Design review of a minibinder against RimM

Target, ribosome maturation factor RimM from Leptospirillum: MEPRMTSESSENSVLVGRMGRPFGVRGFGRVVVLSDNPGRFVDDWGQTFLLAPSSRLTGRSRRLELEETAYKGDILLLKWRGVDSPEALREISGWDILWEGPDDWIPEDPEELRISDLIGMQVIDADSLQDVGKIVDFYERPGQDLLAIEAEGREVLCPFVEPLVPRIDRDKREVYVQWSIVGTSG

Starting binder, 68 residues: SYRRYVILRIEGDDEEAALEFLRIVREEGLPAVYVDGPNQAILAPRENLPAYERAWRRFEREFLRRRR

Co-folded model of the target and the binder:
């Protein structure tokens, strides 16, 4: 499944969240997220959403431009352009948030790789193209993981970053590593 | 408990587009990026996908729209 390179308008709306109570005095409101796309509300500044009561019987709706996104702990807060007070936010509390734009850029079931999937893969020196070792473990770190590579009876740690790991070939089960750098740091 | 990486592919065999998207991703200071074979693919940590979507929208504005 791939991200789309072009945007198309959709005639169908998708439920992506629900407005809750006001937060603070600027017009922020708490949001219940109902979308599997974690970037839905932090993607693009200025996107317009359709907000409507969960009962569509009234026909009421508003199109609102997303102005600001914030978090307080794990609670998502949204600020809509023109909704500038808790009183104004209360007018849309309990309303559904609907996306009318292109389908999600990231599909509901994206292709994923876990770092543990690399265990057992051969390590290839990116410059010489020679086999130098095998991935035997990993260690999670803030910001980036470390790969543990067994080579010639030693364990070598490699930060999992593009400069040091320029390529992974999943069909051949090979991980390319800048071994001139990584192999001498241990 | 395991960090997951979403595989983001740019459709088609447009190497210039893929390299430009990678340039933007790196300019945004985003984590390691990996490209595989004739179809350009990068690994985005799942927890940081919003940053990659912002980079994609910038790429659309700055590169794809100019090519039309």
């Amino acid at each position: 499944m791939e991200p789309r390179m072009t945007s198309e308008s959709s005639e169908n709306s998708v439920l992506v969240g629900r407005m809750g109570r006001p937060f603070g005095v600027r017009g922020f409101g708490r949001v219940v997220v109902l979308s599997d796309n974690p970037g839905r509300f932090v993607d693009d500044w200025g996107q317009t959403f359709l907000l409507a009561p969960s009962s569509r019987l009234t026909g009421r709706s508003r199109r609102l431009e997303l102005e600001e996104t914030a978090y307080k702990g794990d609670i998502l807060l949204l600020k809509w352009r023109g909704v500038d007070s808790p009183e104004a936010l209360r007018e849309i509390s309990g309303w559904d948030i609907l996306w009318e734009g292109p389908d999600d850029w990231i599909p509901e079931d994206p292709e994923e790789l876990r770092i543990s999937d690399l265990i057992g893969m051969q390590v290839i020196d990116a410059d010489s193209l020679q086999d130098v070792g095998k991935i035997v473990d990993f260690y999670e770190r803030p910001g980036q993981d470390l790969l543990a590579i067994e080579a010639e009876g030693r364990e070598v740690l490699c930060p999992f970053v593009e400069p040091l790991v320029p390529r992974i070939d999943r069909d051949k089960r090979e991980v390319y590593v800048q071994w001139s750098i990584v192999g001498t740091s241990g | 408990s395991y960090r997951r990486y979403v595989i983001l592919r740019i459709e088609g065999d447009d190497e210039e587009a893929a390299l430009e998207f990678l340039r933007i991703v790196r300019e945004e200071g985003l984590p390691a990026v990996y490209v595989d074979g004739p179809n350009q693919a990068i690994l985005a940590p799942r927890e940081n996908l919003p940053a990659y979507e912002r980079a994609w929208r910038r790429f659309e504005r700055e590169f794809l729209r100019r090519r039309r």

In the starting model, the binder's first strand paired with the backbone of target Glu111 and Leu113. Its N-terminal arginines met target Glu112 and Asp145, a loop rested on Glu162 and Pro166, and its second helix lay against Trp105. All structures and effects on binding described here come from computation, not experiment.

The predicted effect of R9K/A32G on affinity was strongly detrimental. Binder Arg9 had formed a salt bridge with target Glu111 while sitting near the like charge of Arg170, and binder Ala32 had grazed Glu162. Lysine has a shorter reach and glycine loosens a loop, but with no reliable pose for the variant, neither could be singled out.

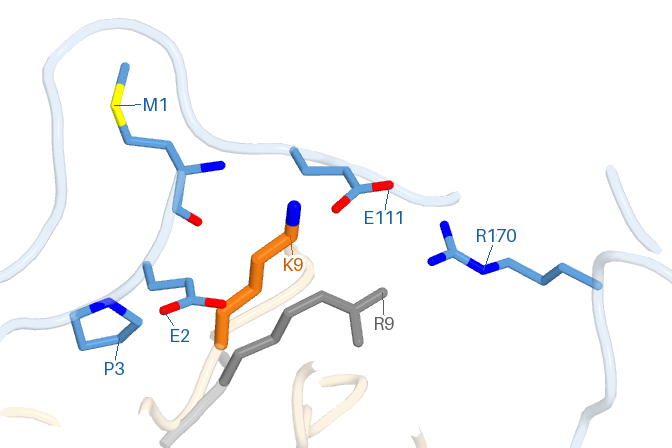
R9K on the baseline pose, with the old side chain gray, the new one orange and target residues, including Glu111 and Arg170, blue. Dashes in these pictures mark polar contacts in a single prediction; the text goes by what most predictions agree on, which may be fewer bonds.

Variant R4K/A32F showed a large loss in computed affinity. Binder Arg4, just before the first strand, had lain against target Glu112 and Arg114, forming a salt bridge with the former. Lysine kept the charge without the flat guanidinium group, and phenylalanine added bulk near target Glu162. Either might explain why the complex could not be modelled confidently.

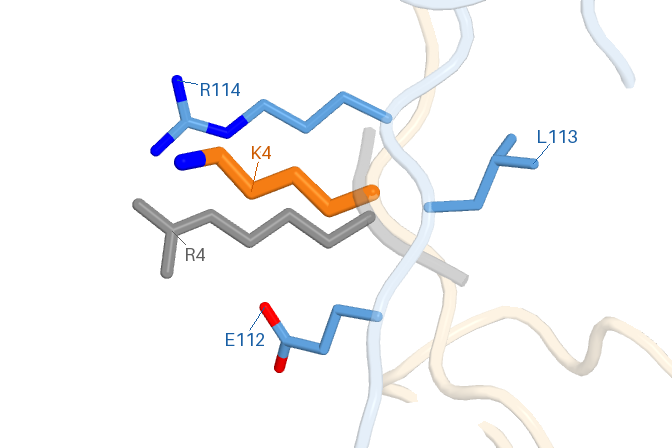
R4K on the baseline pose, beside target Glu112 and Arg114.

With V33A, predicted binding was greatly diminished. The binder's loop valine had rested on target Glu162, and trimming it left no dependable pose, suggesting that this arrangement relied on its bulk or backbone preference.

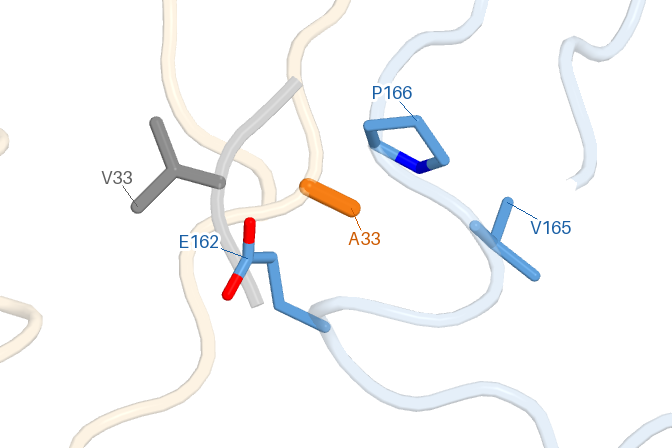
V33A beside target Glu162, Val165 and Pro166.

Predicted affinity for L8Y/E60K fell sharply. Binder Leu8, in the first strand, had packed against target Trp105, while helical Glu60 had only brushed Thr6 and Ser7. The model gave no trustworthy placement. Tyrosine may have crowded the tryptophan, though the charge reversal was not tested separately.

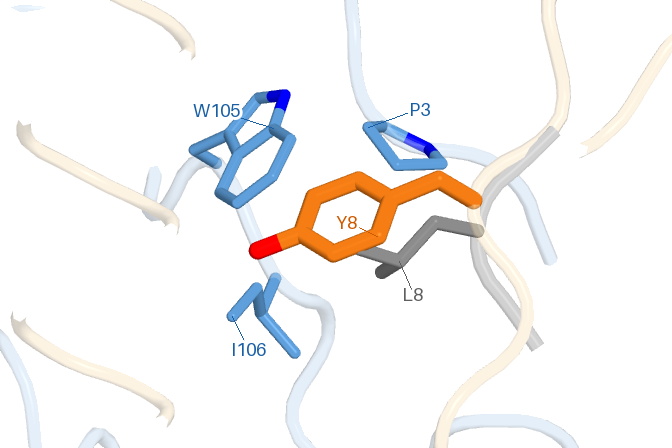
L8Y on the baseline pose, near target Trp105 and Ile106.

With R4S in the binder, modelled binding worsened greatly, and the pose became uncertain. Serine could supply neither the salt bridge to target Glu112 nor the long side chain that had lain along Arg114. That loss apparently outweighed any relief of repulsion from Arg114.

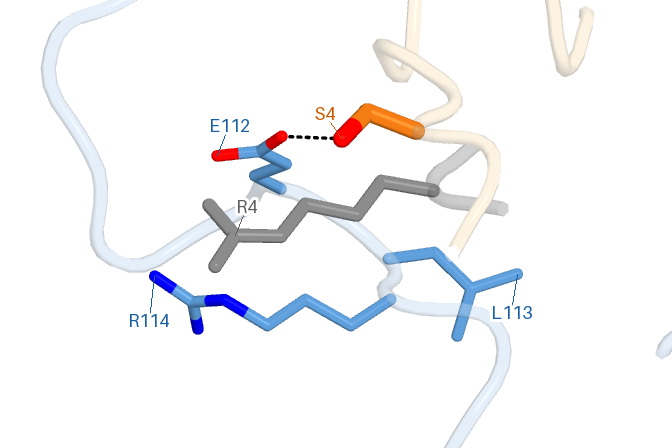
R4S beside target Glu112, Leu113 and Arg114.

The computed effect of E11P was severely detrimental. Binder Glu11, in the loop after the first strand, had scarcely reached target Glu2 and Pro3. Such slight contacts did not explain the failure to find a convincing pose.

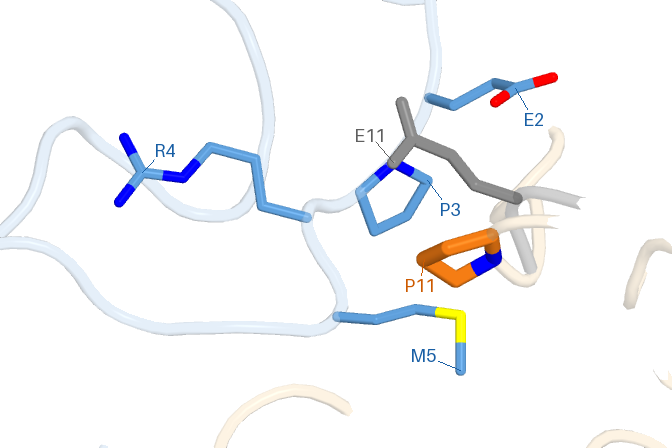
E11P on the baseline pose, near target Glu2, Pro3, Arg4 and Met5.

Variant E11L/D36E/R57E suffered a large loss in predicted affinity and had no credible pose. Binder Glu11 had made only glancing contact, loop residue Asp36 had sat near target Asp169, and helical Arg57 had skimmed target Asp44. Both new glutamates could have faced like charges, but their effects were not separated from the leucine's.

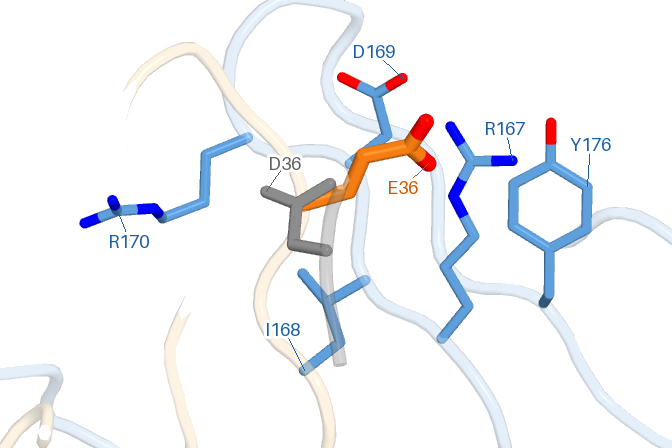
D36E on the baseline pose, near target Arg167, Asp169 and Arg170.

With Y34S, expected binding was much diminished. The binder's tyrosine had covered target Glu162 and Pro166. Serine offered little surface in its place, which may be why the loop and the rest of the binder could no longer be positioned reliably.

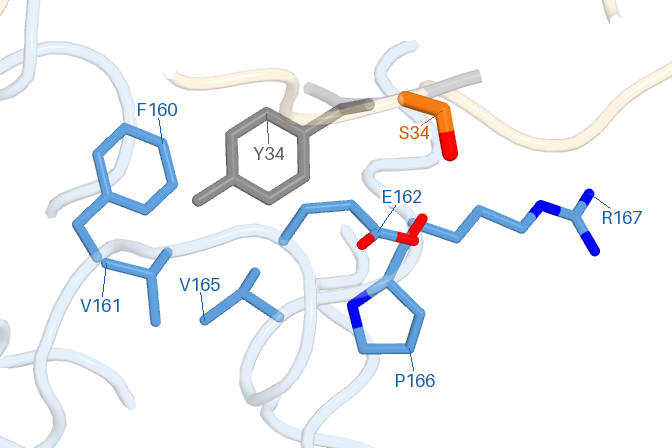
Y34S near target Glu162, Pro166 and Arg167.

Predicted affinity for V33A/Y34E/E53K rose greatly, and this variant became the baseline. The pose shifted. Binder Ala33 touched target Pro166 as well as Glu162, while Glu34 left the tyrosine's position to form backbone hydrogen bonds with Pro166 and Ile168 and lie against Arg167. Helical residue 53, now lysine, moved from target Trp105 to Ile106, and binder Tyr2 lost contact with Ser116 and Phe138.

Glutamate plausibly suited the neighboring arginine, and the backbone pairing may have anchored the loop. No substitution could take sole credit, but the contrast with V33A alone showed that alanine's effect depended on its companions.

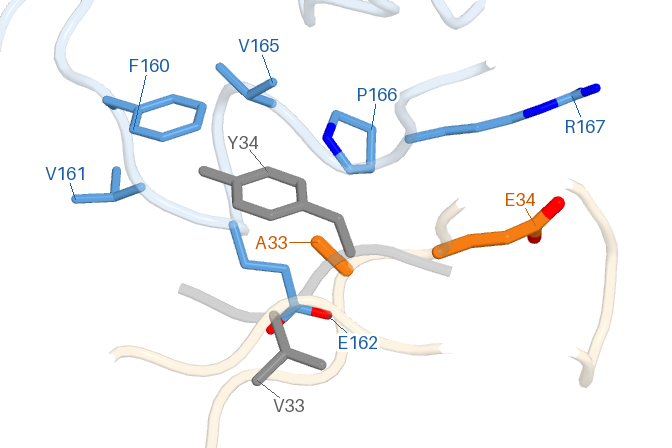
Y34E and V33A near target Glu162, Pro166 and Arg167.

On the new baseline, E11P improved modelled binding and was kept. Binder Glu11 had only grazed target Arg4, whereas proline settled against Trp105, although binder Arg3 lost hydrogen bonds to the backbone of Arg141 and Pro142. Proline rings pack well on aromatic faces. Since the same substitution had failed earlier, the shifted pose probably made this contact available.

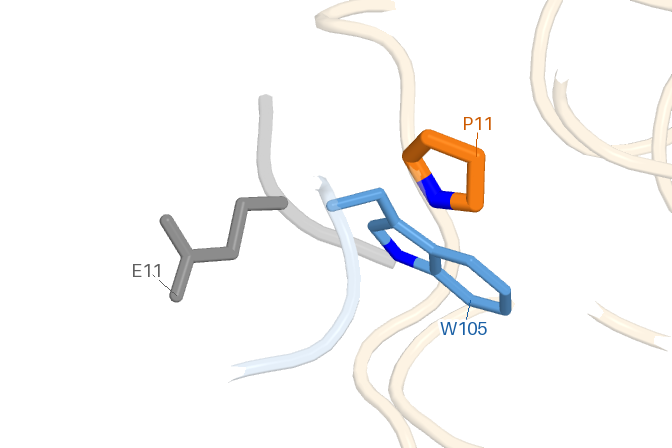
E11P beside target Trp105, with the old binder laid onto the new pose.

Essentially no effect on affinity was predicted for Y2L/K53R/R58Y, and the baseline stood. Binder Leu2 retained the tyrosine's contact with target Pro142 but not those with Glu140 and Arg141. Arg53 stayed on target Ile106, hydrogen-bonded to its backbone and added a salt bridge to Asp104, while losing Asn37. Binder position 58 made no lasting contact either way. Gains and losses may have cancelled.

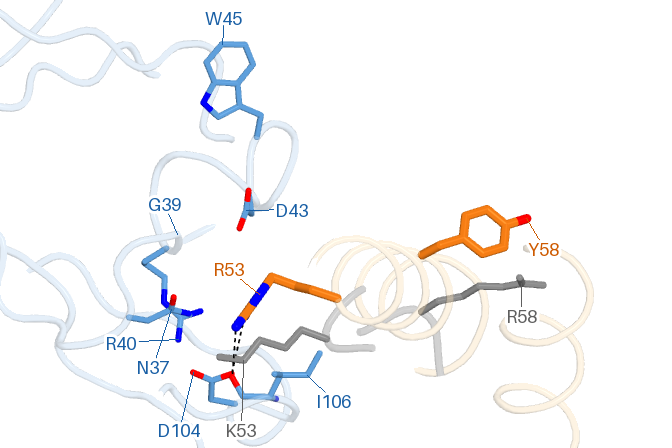
K53R and R58Y, with target residues including Asn37, Asp104 and Ile106.

Variant I7V showed little change in computed affinity and was not kept. The shorter strand residue preserved backbone pairing with target Glu111 and packing on Leu113, but no longer packed against Glu111 or Arg170. Elsewhere, binder Lys53 gained a salt bridge to Asp104. Either β-branched side chain seemed adequate to support the strand.

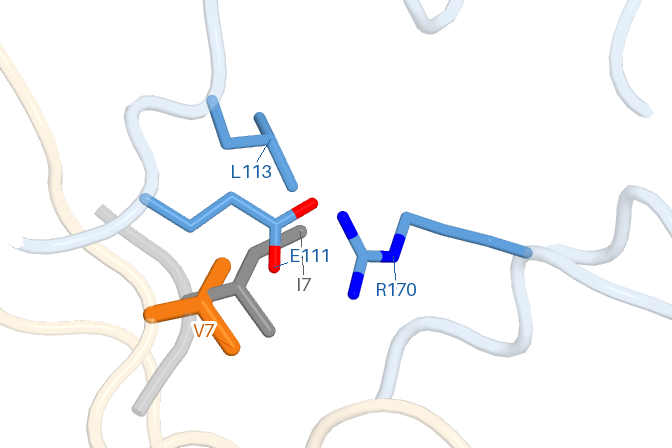
I7V beside target Glu111, Leu113 and Arg170.

With L8N/E28R, predicted binding was drastically diminished, leaving no reliable pose. Binder Leu8 had nestled among target Trp105, Ile106 and Pro110, whereas Glu28, in the first helix, had no persistent contact. A polar amide in that hydrophobic patch was the likelier cause, though it was not isolated.

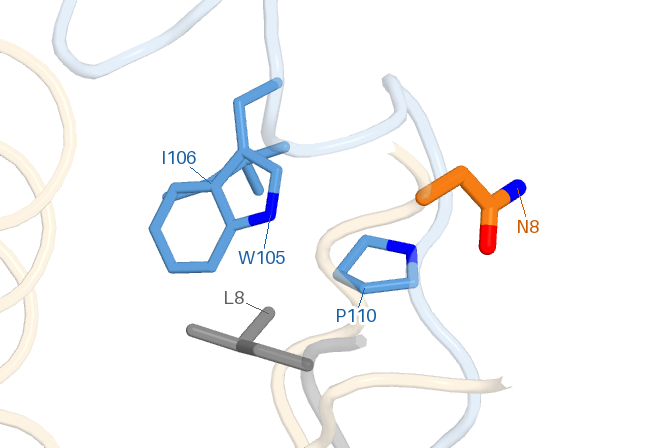
L8N on the baseline pose, among target Trp105, Ile106 and Pro110.

Predicted affinity for P31A/R57F stayed about the same, so neither substitution was retained. Alanine loosened the binder loop's contact with target Glu162. Phe57 packed against target Gln47, Trp99 and Pro102, where arginine had only brushed Asp44 and Asp104. Binder Val35 also reached Arg170, and Trp56 reached Pro102. The extra packing may merely have offset the loss of proline.

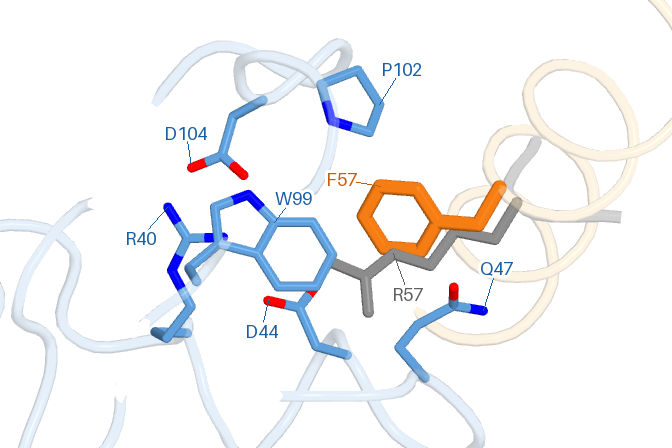
R57F near target Gln47, Trp99 and Pro102.

With Q40Y/P45L, modelled binding improved, and the variant became the baseline. Neither binder position, one in a loop and one in the second strand, contacted the target consistently before or after. Binder Arg3, however, regained its hydrogen bond to the Arg141 backbone, packed against Gln144 and formed a salt bridge with Asp145. The benefit was presumably indirect, perhaps through the binder's fold.

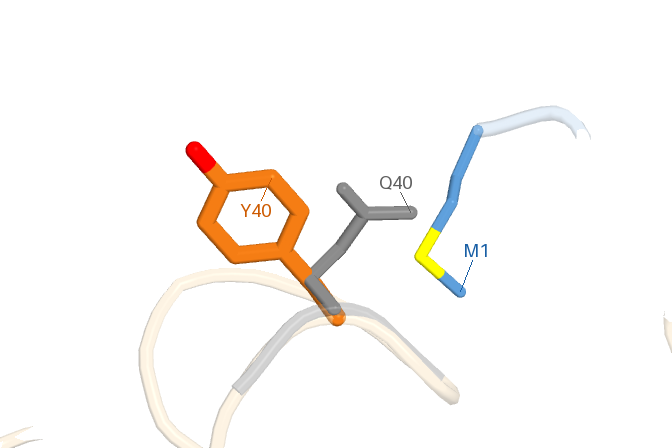
Q40Y with target Met1, the old binder laid onto the new pose.

The predicted effect of P11L/D36E/R57Q was strongly detrimental, and the variant was discarded without a dependable pose. Binder Pro11 had rested on target Trp105, and Arg57 had by now formed a salt bridge with Asp44. Binder Asp36, despite neighboring Asp169, had hydrogen-bonded to the backbone of Ile168 and Arg170 and paired with Arg170's charge. A longer acid might have upset that fit, but all three substitutions put contacts at risk.

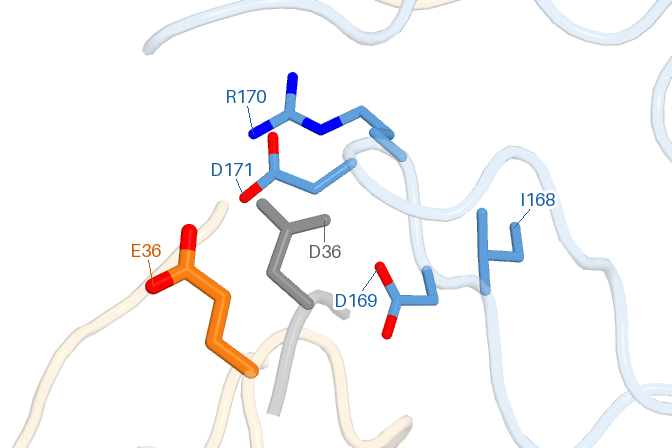
D36E on the baseline pose, beside target Ile168, Asp169 and Arg170.

The best design carried E11P/V33A/Y34E/Q40Y/P45L/E53K. It had a confidently modelled interface and far better predicted binding than the start.

Final binder: SYRRYVILRIPGDDEEAALEFLRIVREEGLPAAEVDGPNYAILALRENLPAYKRAWRRFEREFLRRRR

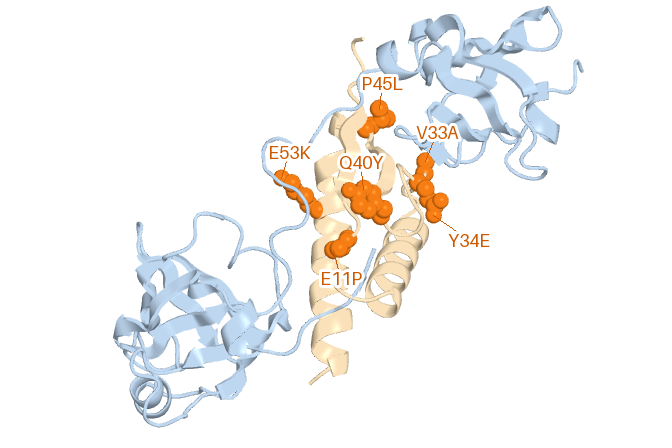
The final complex, with the target pale blue, the binder pale orange and side chains that differ from the start as orange spheres.

The predictions favor a binder that pairs with the target's backbone in two places: through positions 5 and 7 at Leu113 and Glu111, and through 34 and 36 along Pro166 to Arg170. Isoleucine or valine served at 7, with Tyr5 and Leu43 covering target Leu113 and Phe160. Charges were complementary, with binder Arg3 and Arg4 facing target Asp145 and Glu112, and binder Glu34 and Asp36 beside Arg167 and Arg170. Target Trp105 was surrounded by nonpolar and aromatic side chains, including binder Leu8, Pro11, Tyr52 and Trp56.

The models argue against serine at 4 or 34, and against alanine at 33 on its own, all tested in the starting pose. Replacing Leu8, lengthening Asp36 and putting leucine at 11 also look risky, although those were tried only in combination. Added helix contacts at 53 and 57 brought no net predicted gain in the variants tested, and a substitution rejected in one pose deserves another look once the pose has moved.